Q: What is the starting design, and how does it sit on the target? These are the sequences.

Target, Baculoviral IAP repeat containing 5a from lampreys (Petromyzontidae): TTMEKYTQIGEEFYDLERRRKTYDDRWPFKENCACTPEQMAIAGFLHQPSDLELDAVICFFCFKELDGWEQDDVPLIEHKKHSSDCGFLTRKKEFEDLTVQEFISLETERQKNLLKKVISTKKTEFLHQADAVRRQLEQLHDL

Starting nanobody: EVQLVESGGGVVQPGGSLRLSCVASRITYPLYLMAWYRQTPGNQRDWLATIDDDNLTSYADSVKGRFTVSRDNAKNTVYLQMNSLRPEDTALYYCRDKDNGYWGQGTLVTVSS

Structure prediction before any mutation:
Amino acid sequence: TTMEKYTQIGEEFYDLERRRKTYDDRWPFKENCACTPEQMAIAGFLHQPSDLELDAVICFFCFKELDGWEQDDVPLIEHKKHSSDCGFLTRKKEFEDLTVQEFISLETERQKNLLKKVISTKKTEFLHQADAVRRQLEQLHDL
Amino acid sequence: EVQLVESGGGVVQPGGSLRLSCVASRITYPLYLMAWYRQTPGNQRDWLATIDDDNLTSYADSVKGRFTVSRDNAKNTVYLQMNSLRPEDTALYYCRDKDNGYWGQGTLVTVSS
């Protein structure tokens, strides 16, 4: 479900190696490219491949979803371009150096981002359903 | 229409250095994402380096540590400093305005003894 998709993105992904391990052999950019799995993970992105999109990714912190990568796309630059206010990008300390209060503040922001993403996704699904019903009613009228 | 013109290519011995320039003319907007590529006959263009408007840079593993990209925004110019050149660096070198899709015509670099 939509809730399960996003809630599975937990606190473990503050760890760089956990983000890197989400990239499997379906990631299409391996050599002579800017968007290697290592650089993707450094930029905060998790691999979310599907049968339709092998290069789909999501930021563990701001939940921005991107696809359509080209070999010369620099992950950190693309992240900044598409989500410049992301707290992962604007942080001033490495996560190892945070006080407990600083970490709670970041995690609270991450949880707010999760809720916003779930709500936005549910709203889009509702609007698509409403439009589909309207088109079905129009077809019945034309009969 | 924007024009990108590369220059600075030439013939150099292995271990030598060259500095390429890419000048943008007829431009009506600030340059944002600029990148360098190279191409050998019969092969696709290989990405080498990218620089954004904040001087954030990225390099292909094959050139990391040897090549440096930089920019001079007052001159609408991007540079590629190539050091420790090898025969396999022989190629036609292109710059690109990545965000708008424009390519230069290329400048030839030949590394041979």

A: Every structure and outcome here comes from prediction, and none from measurement. Numbering is sequential along each chain, with no antibody scheme. The binder's L33, T50, L56 and S58 cover a hydrophobic patch made by target V74, L76 and I77. Charges flank it: binder R96 and K98 pair with target D72, K98 also with D73, binder D52 and D54 with target K80, and binder D99 with target K81. From the framework, Y37 hydrogen-bonds to target D72, and W47 lies against C33, A34 and D72.

Q: What does the binder mutation K98Y do in the first round?

A: It is predicted to be very damaging. This CDR3 lysine forms salt bridges with target D72 and D73, which a neutral tyrosine cannot do. The variant has no reliable placement, so that explanation is an inference.

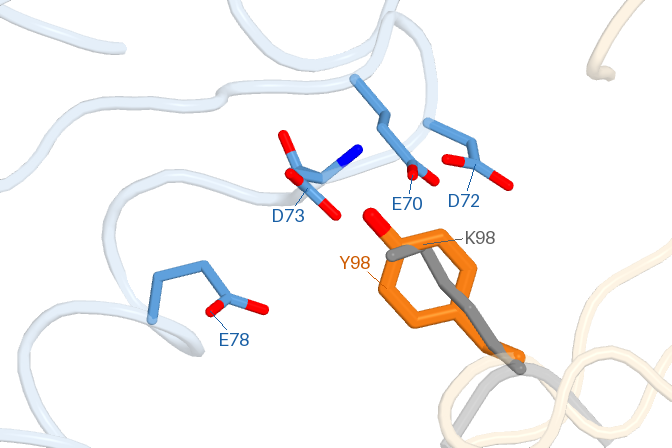
K98Y overlaid on the earlier pose near target D72 and D73, with the old side chain gray, the new one orange and target residues blue. Here and below, any dashes link polar atoms that lie close in one sampled model; the text counts only contacts that most of the models share.

Q: What about Y32R and L33V in CDR1, with T50W and D54Q in CDR2?

A: A large predicted loss, with no dependable pose. Y32 only grazes target I77 and K81, but the other positions have firmer contacts. Tryptophan may crowd target V74, valine has less reach toward I77, and glutamine lacks the charge that pairs with K80.

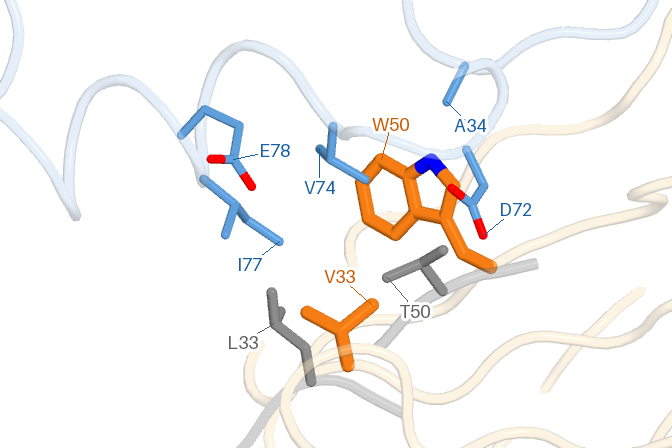
T50W and L33V near target V74 and I77.

Q: And Y32H, D52G and D99H?

A: They are computed to be strongly unfavorable. The new contacts are uncertain, but removing acids that pair with target K80 and K81 plausibly loosens the hold on that helix.

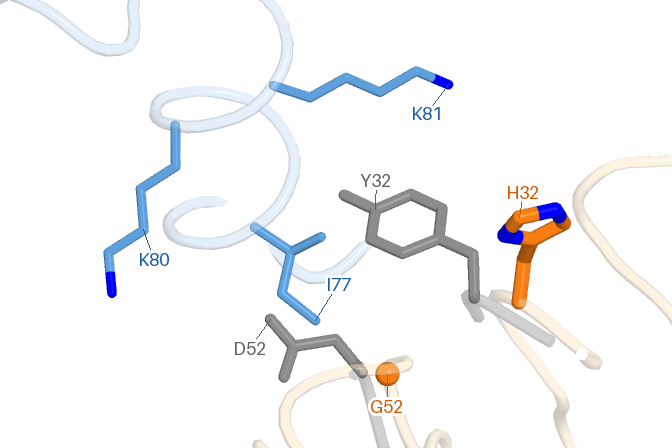
D52G and Y32H near target I77, K80 and K81.

Q: How do Y32F, T50S and D54E fare?

A: They give a predicted loss. Serine lacks threonine's methyl group beside target V74, and glutamate lengthens the acid facing K80. Without a trustworthy pose, the cause stays open.

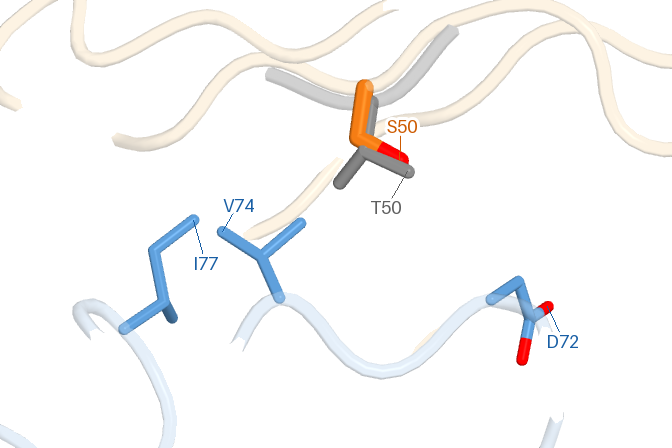
T50S near target D72, V74 and I77.

Q: What happens with Y32F, L33M, T50L and S58A?

A: The set is predicted to be highly damaging. It reshapes the binder's surface over target V74 and I77, and no clear binding mode emerges. Adding nonpolar character alone does not seem to satisfy this patch.

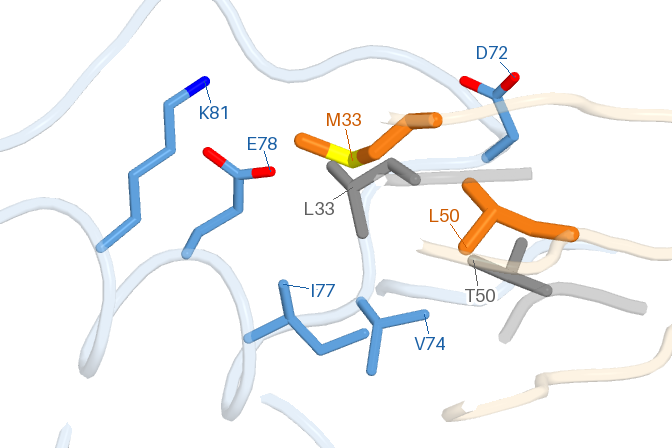
T50L and L33M near target V74 and I77.

Q: What of D54E, R96E and K98R?

A: The predicted loss is large. Binder R96 pairs with target D72, so a glutamate there would probably be repelled, although the variant's position is unresolved and the other mutations may contribute.

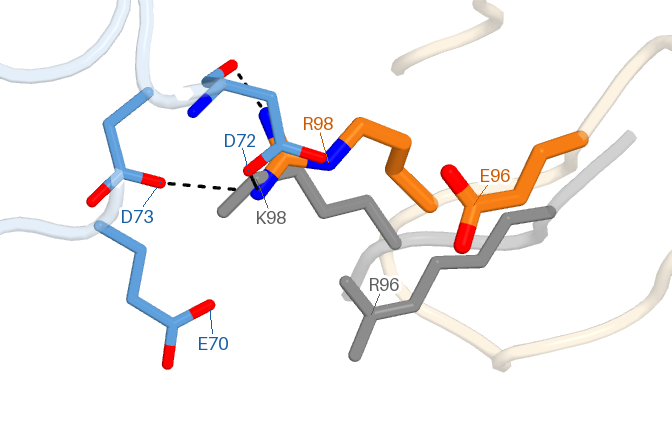
K98R and R96E near target E70, D72 and D73.

Q: And L33A, T50V, L56S and R96K?

A: Together they are computed to be very unfavorable. The pose is doubtful, but shortening both leucines likely uncovers target L76 and I77, and lysine may not reproduce arginine's pairing with D72.

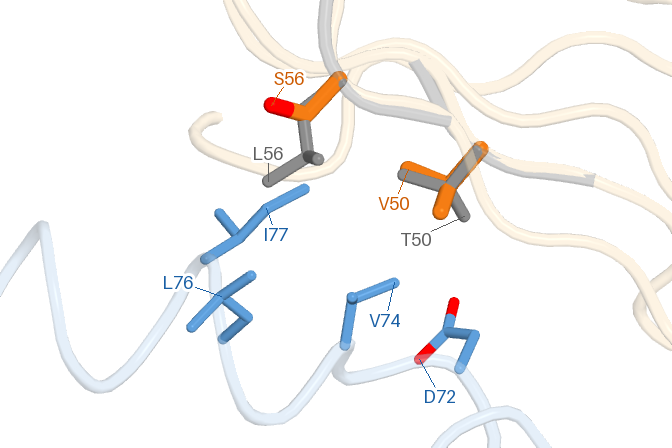
T50V and L56S overlaid on the earlier pose near target V74, L76 and I77.

Q: What does D99S do alone?

A: It is predicted to be damaging. Serine cannot keep this CDR3 residue's salt bridge to target K81, and the binder is no longer placed with confidence. As a single mutation, it suggests that the acid itself matters.

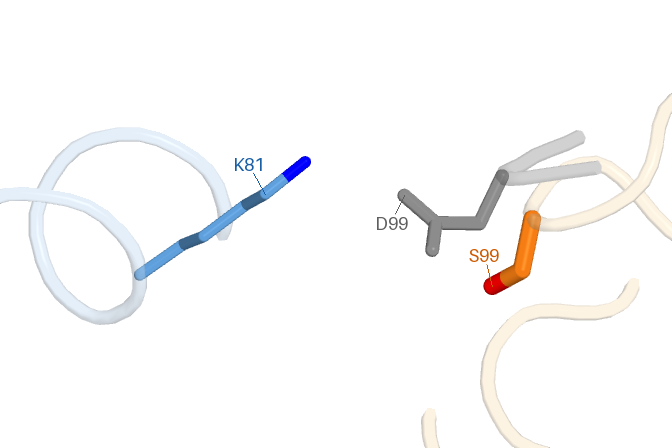
D99S near target K81.

Q: How about D52V, S58E and R96K?

A: A large predicted loss. Valine gives up a salt bridge to target K80, and glutamate brings charge beside nonpolar V74. Either could hurt, but the modelled complex is too uncertain to say.

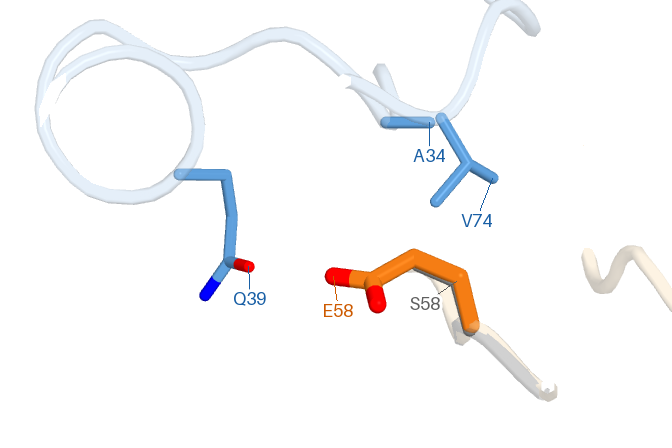
S58E overlaid on the earlier pose near target A34, Q39 and V74.

Q: What comes of L33V, T50F, D52L and L56W?

A: They are predicted to be severely damaging, leaving no settled pose. The big rings may not fit over target V74, L76 and I77, and leucine at binder position 52 offers K80 no charge.

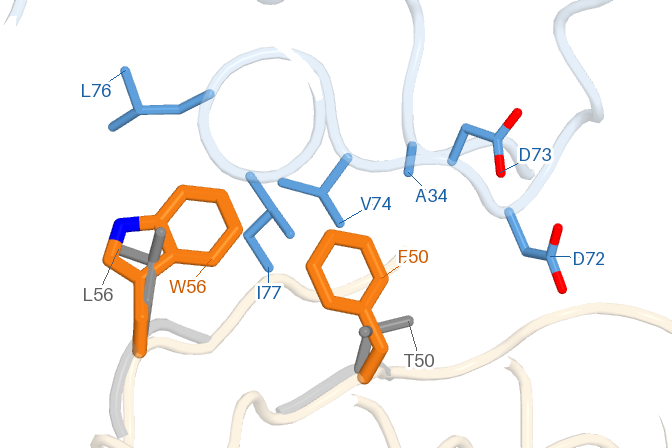
T50F and L56W overlaid on the earlier pose near target V74, L76 and I77.

Q: And Y32H, T50G and L56F?

A: This round is computed to be strongly unfavorable. Glycine removes a side chain resting on target V74, while phenylalanine changes the shape facing L76 and I77. What replaces those contacts is unclear.

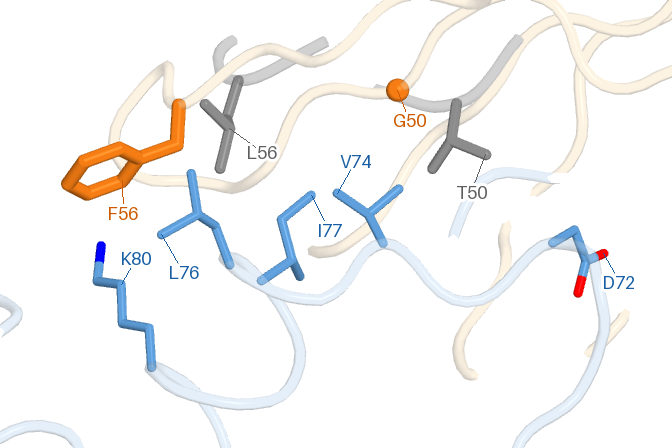
L56F and T50G near target V74, L76 and I77.

Q: What about Y32W, D54I and K98R?

A: They bring a large predicted loss, and no reliable arrangement. Isoleucine cannot pair with target K80, and arginine, though still positive, may fit D72 and D73 differently from lysine.

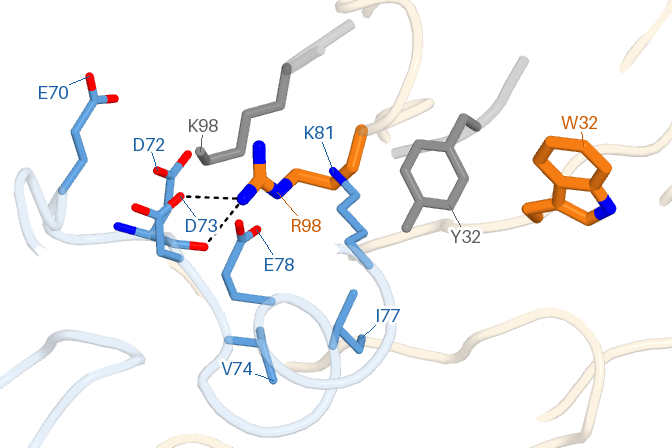
K98R and Y32W near target D72, D73, I77 and K81.

Q: What does L33Y do?

A: It is predicted to be highly advantageous, and becomes the best design so far. Like leucine, this CDR1 tyrosine rests on target I77, but it also reaches E78 and hydrogen-bonds to both E78 and the V74 backbone. Elsewhere, binder A35 now meets target D72, W47 meets Q71, and T50 hydrogen-bonds to the D72 backbone. A ring with a polar tip seems to suit this border between hydrophobic and acidic surface, perhaps seating the whole binder more closely.

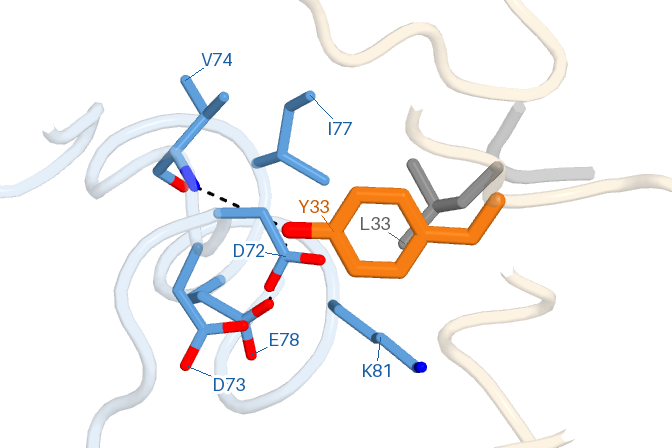
L33Y near target V74, I77 and E78.

Q: With Y33 carried forward, how do T50I, D54N, L56I and S58R fare?

A: They are computed to be very unfavorable, with no credible pose. Isoleucine at binder position 50 has no hydroxyl for the target D72 backbone, asparagine drops a charge facing K80, and arginine may crowd V74.

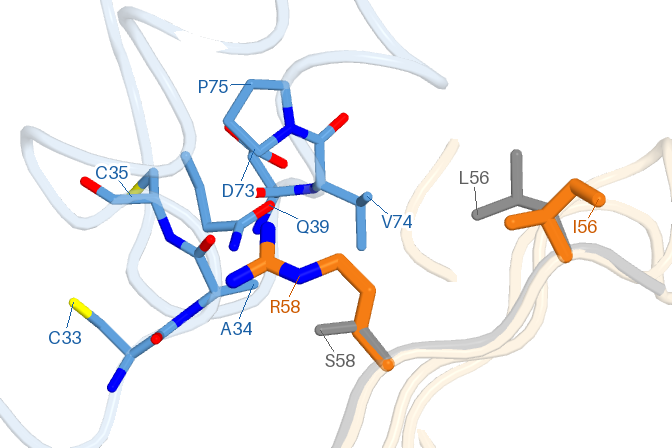
S58R and L56I overlaid on the earlier pose near target A34, Q39 and V74.

Q: And L56I, S58G and G101D?

A: A predicted gain, so all three are kept. Binder I56 touches target K80 as well as I77, and binder D53 gains a salt bridge to K80. Meanwhile G58 only brushes target V74, Y33 loses its bond to that residue's backbone, and CDR3 position 101 has no stable contact before or after. Closer engagement of K80 may outweigh those losses, but no mutation can be credited alone.

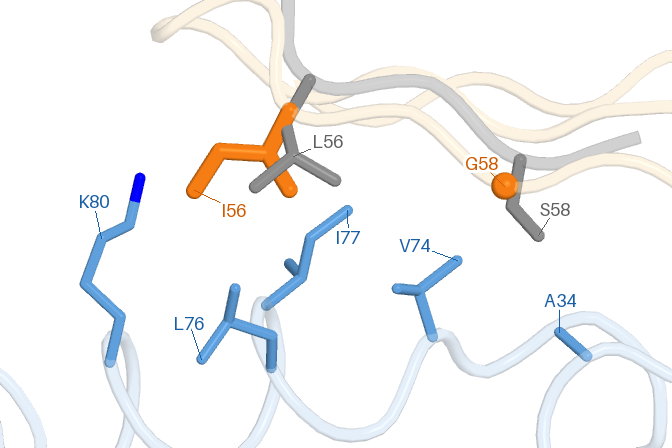
L56I and S58G near target V74, I77 and K80.

Q: What follows from I56V, T57S and D99N?

A: They are predicted to be damaging relative to the best design so far. The smaller valine keeps target I77 but loses K80, and binder D53 loses its salt bridge too. N99 merely grazes target K81, and S57 gives up a faint contact with V74. Weaker engagement of both lysines is the likely cost.

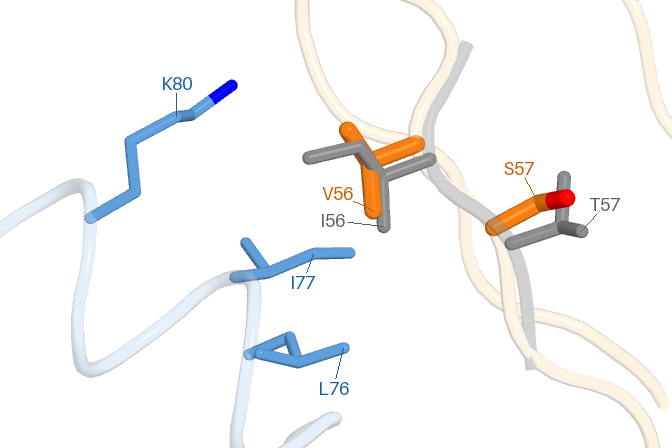
I56V and T57S near target L76, I77 and K80.

Q: How about Y33K, T50H and I56W?

A: The predicted loss is large. All three replace working contacts, with target E78 and I77, D72 and V74, and I77 and K80 respectively. Losing the ring at 33 or adding bulk in CDR2 could be responsible, but the new geometry is uncertain.

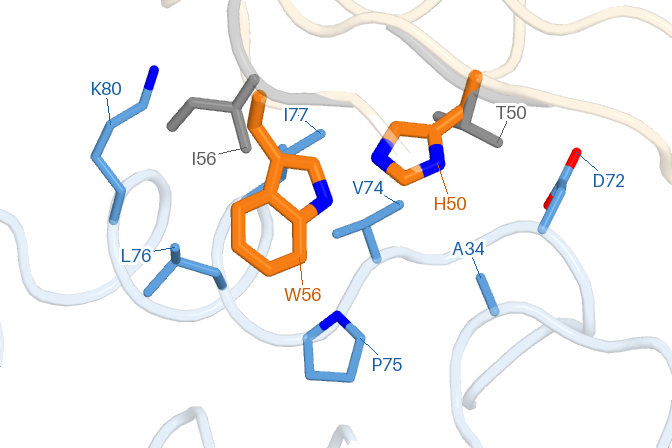
I56W and T50H overlaid on the earlier pose near target D72, V74, I77 and K80.

Q: And T28D, Y33H, M34T and G58A?

A: They are computed to be favorable, and are carried forward. Alanine restores packing against target V74. Histidine keeps a ring on I77 but loses tyrosine's contacts with E78, and CDR1 positions 28 and 34 have no lasting target contact in either form. The contacts explain this gain only partly.

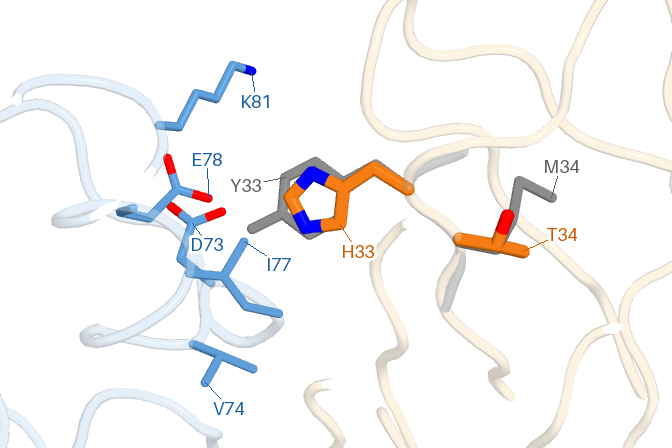
Y33H and M34T near target V74, I77 and E78.

Q: Which design is best overall?

A: The one from that round, a large predicted gain over the start, with a confidently modelled interface. It carries T28D, L33H, M34T, L56I, S58A and G101D.

Its sequence: EVQLVESGGGVVQPGGSLRLSCVASRIDYPLYHTAWYRQTPGNQRDWLATIDDDNITAYADSVKGRFTVSRDNAKNTVYLQMNSLRPEDTALYYCRDKDNDYWGQGTLVTVSS

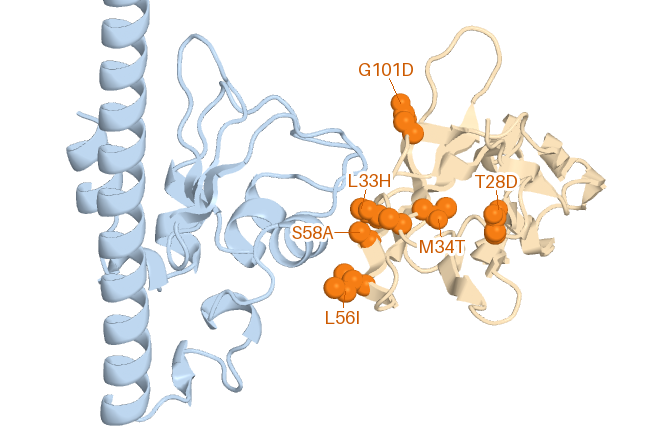
The final complex, with the target pale blue, the binder pale orange and side chains that differ from the start as orange spheres.

Q: What does this target want from a binder?

A: The predictions favor matched charges around a closely fitted hydrophobic patch. Binder R96 and K98 supply positive charge to the target loop bearing E70, D72 and D73. Acids at binder positions 52, 53 and 54 face target K80, and one at 99 faces K81. Framework Y37 and W47 hold the region around target Q71 and D72, though neither is varied.

Over the patch, they favor a polar aromatic at binder position 33: tyrosine gives the only gain traced to a single mutation, and histidine appears in the best design. They also favor threonine at 50, isoleucine at 56 and something small at 58.

They disfavor removing the charge at 98 or 99. Sets that reverse the charge at 96, neutralize 52 or 54, replace T50 or put large rings at 56 also give predicted losses. That evidence is weaker, since L56I and S58A each occur in a losing set yet belong to the best design.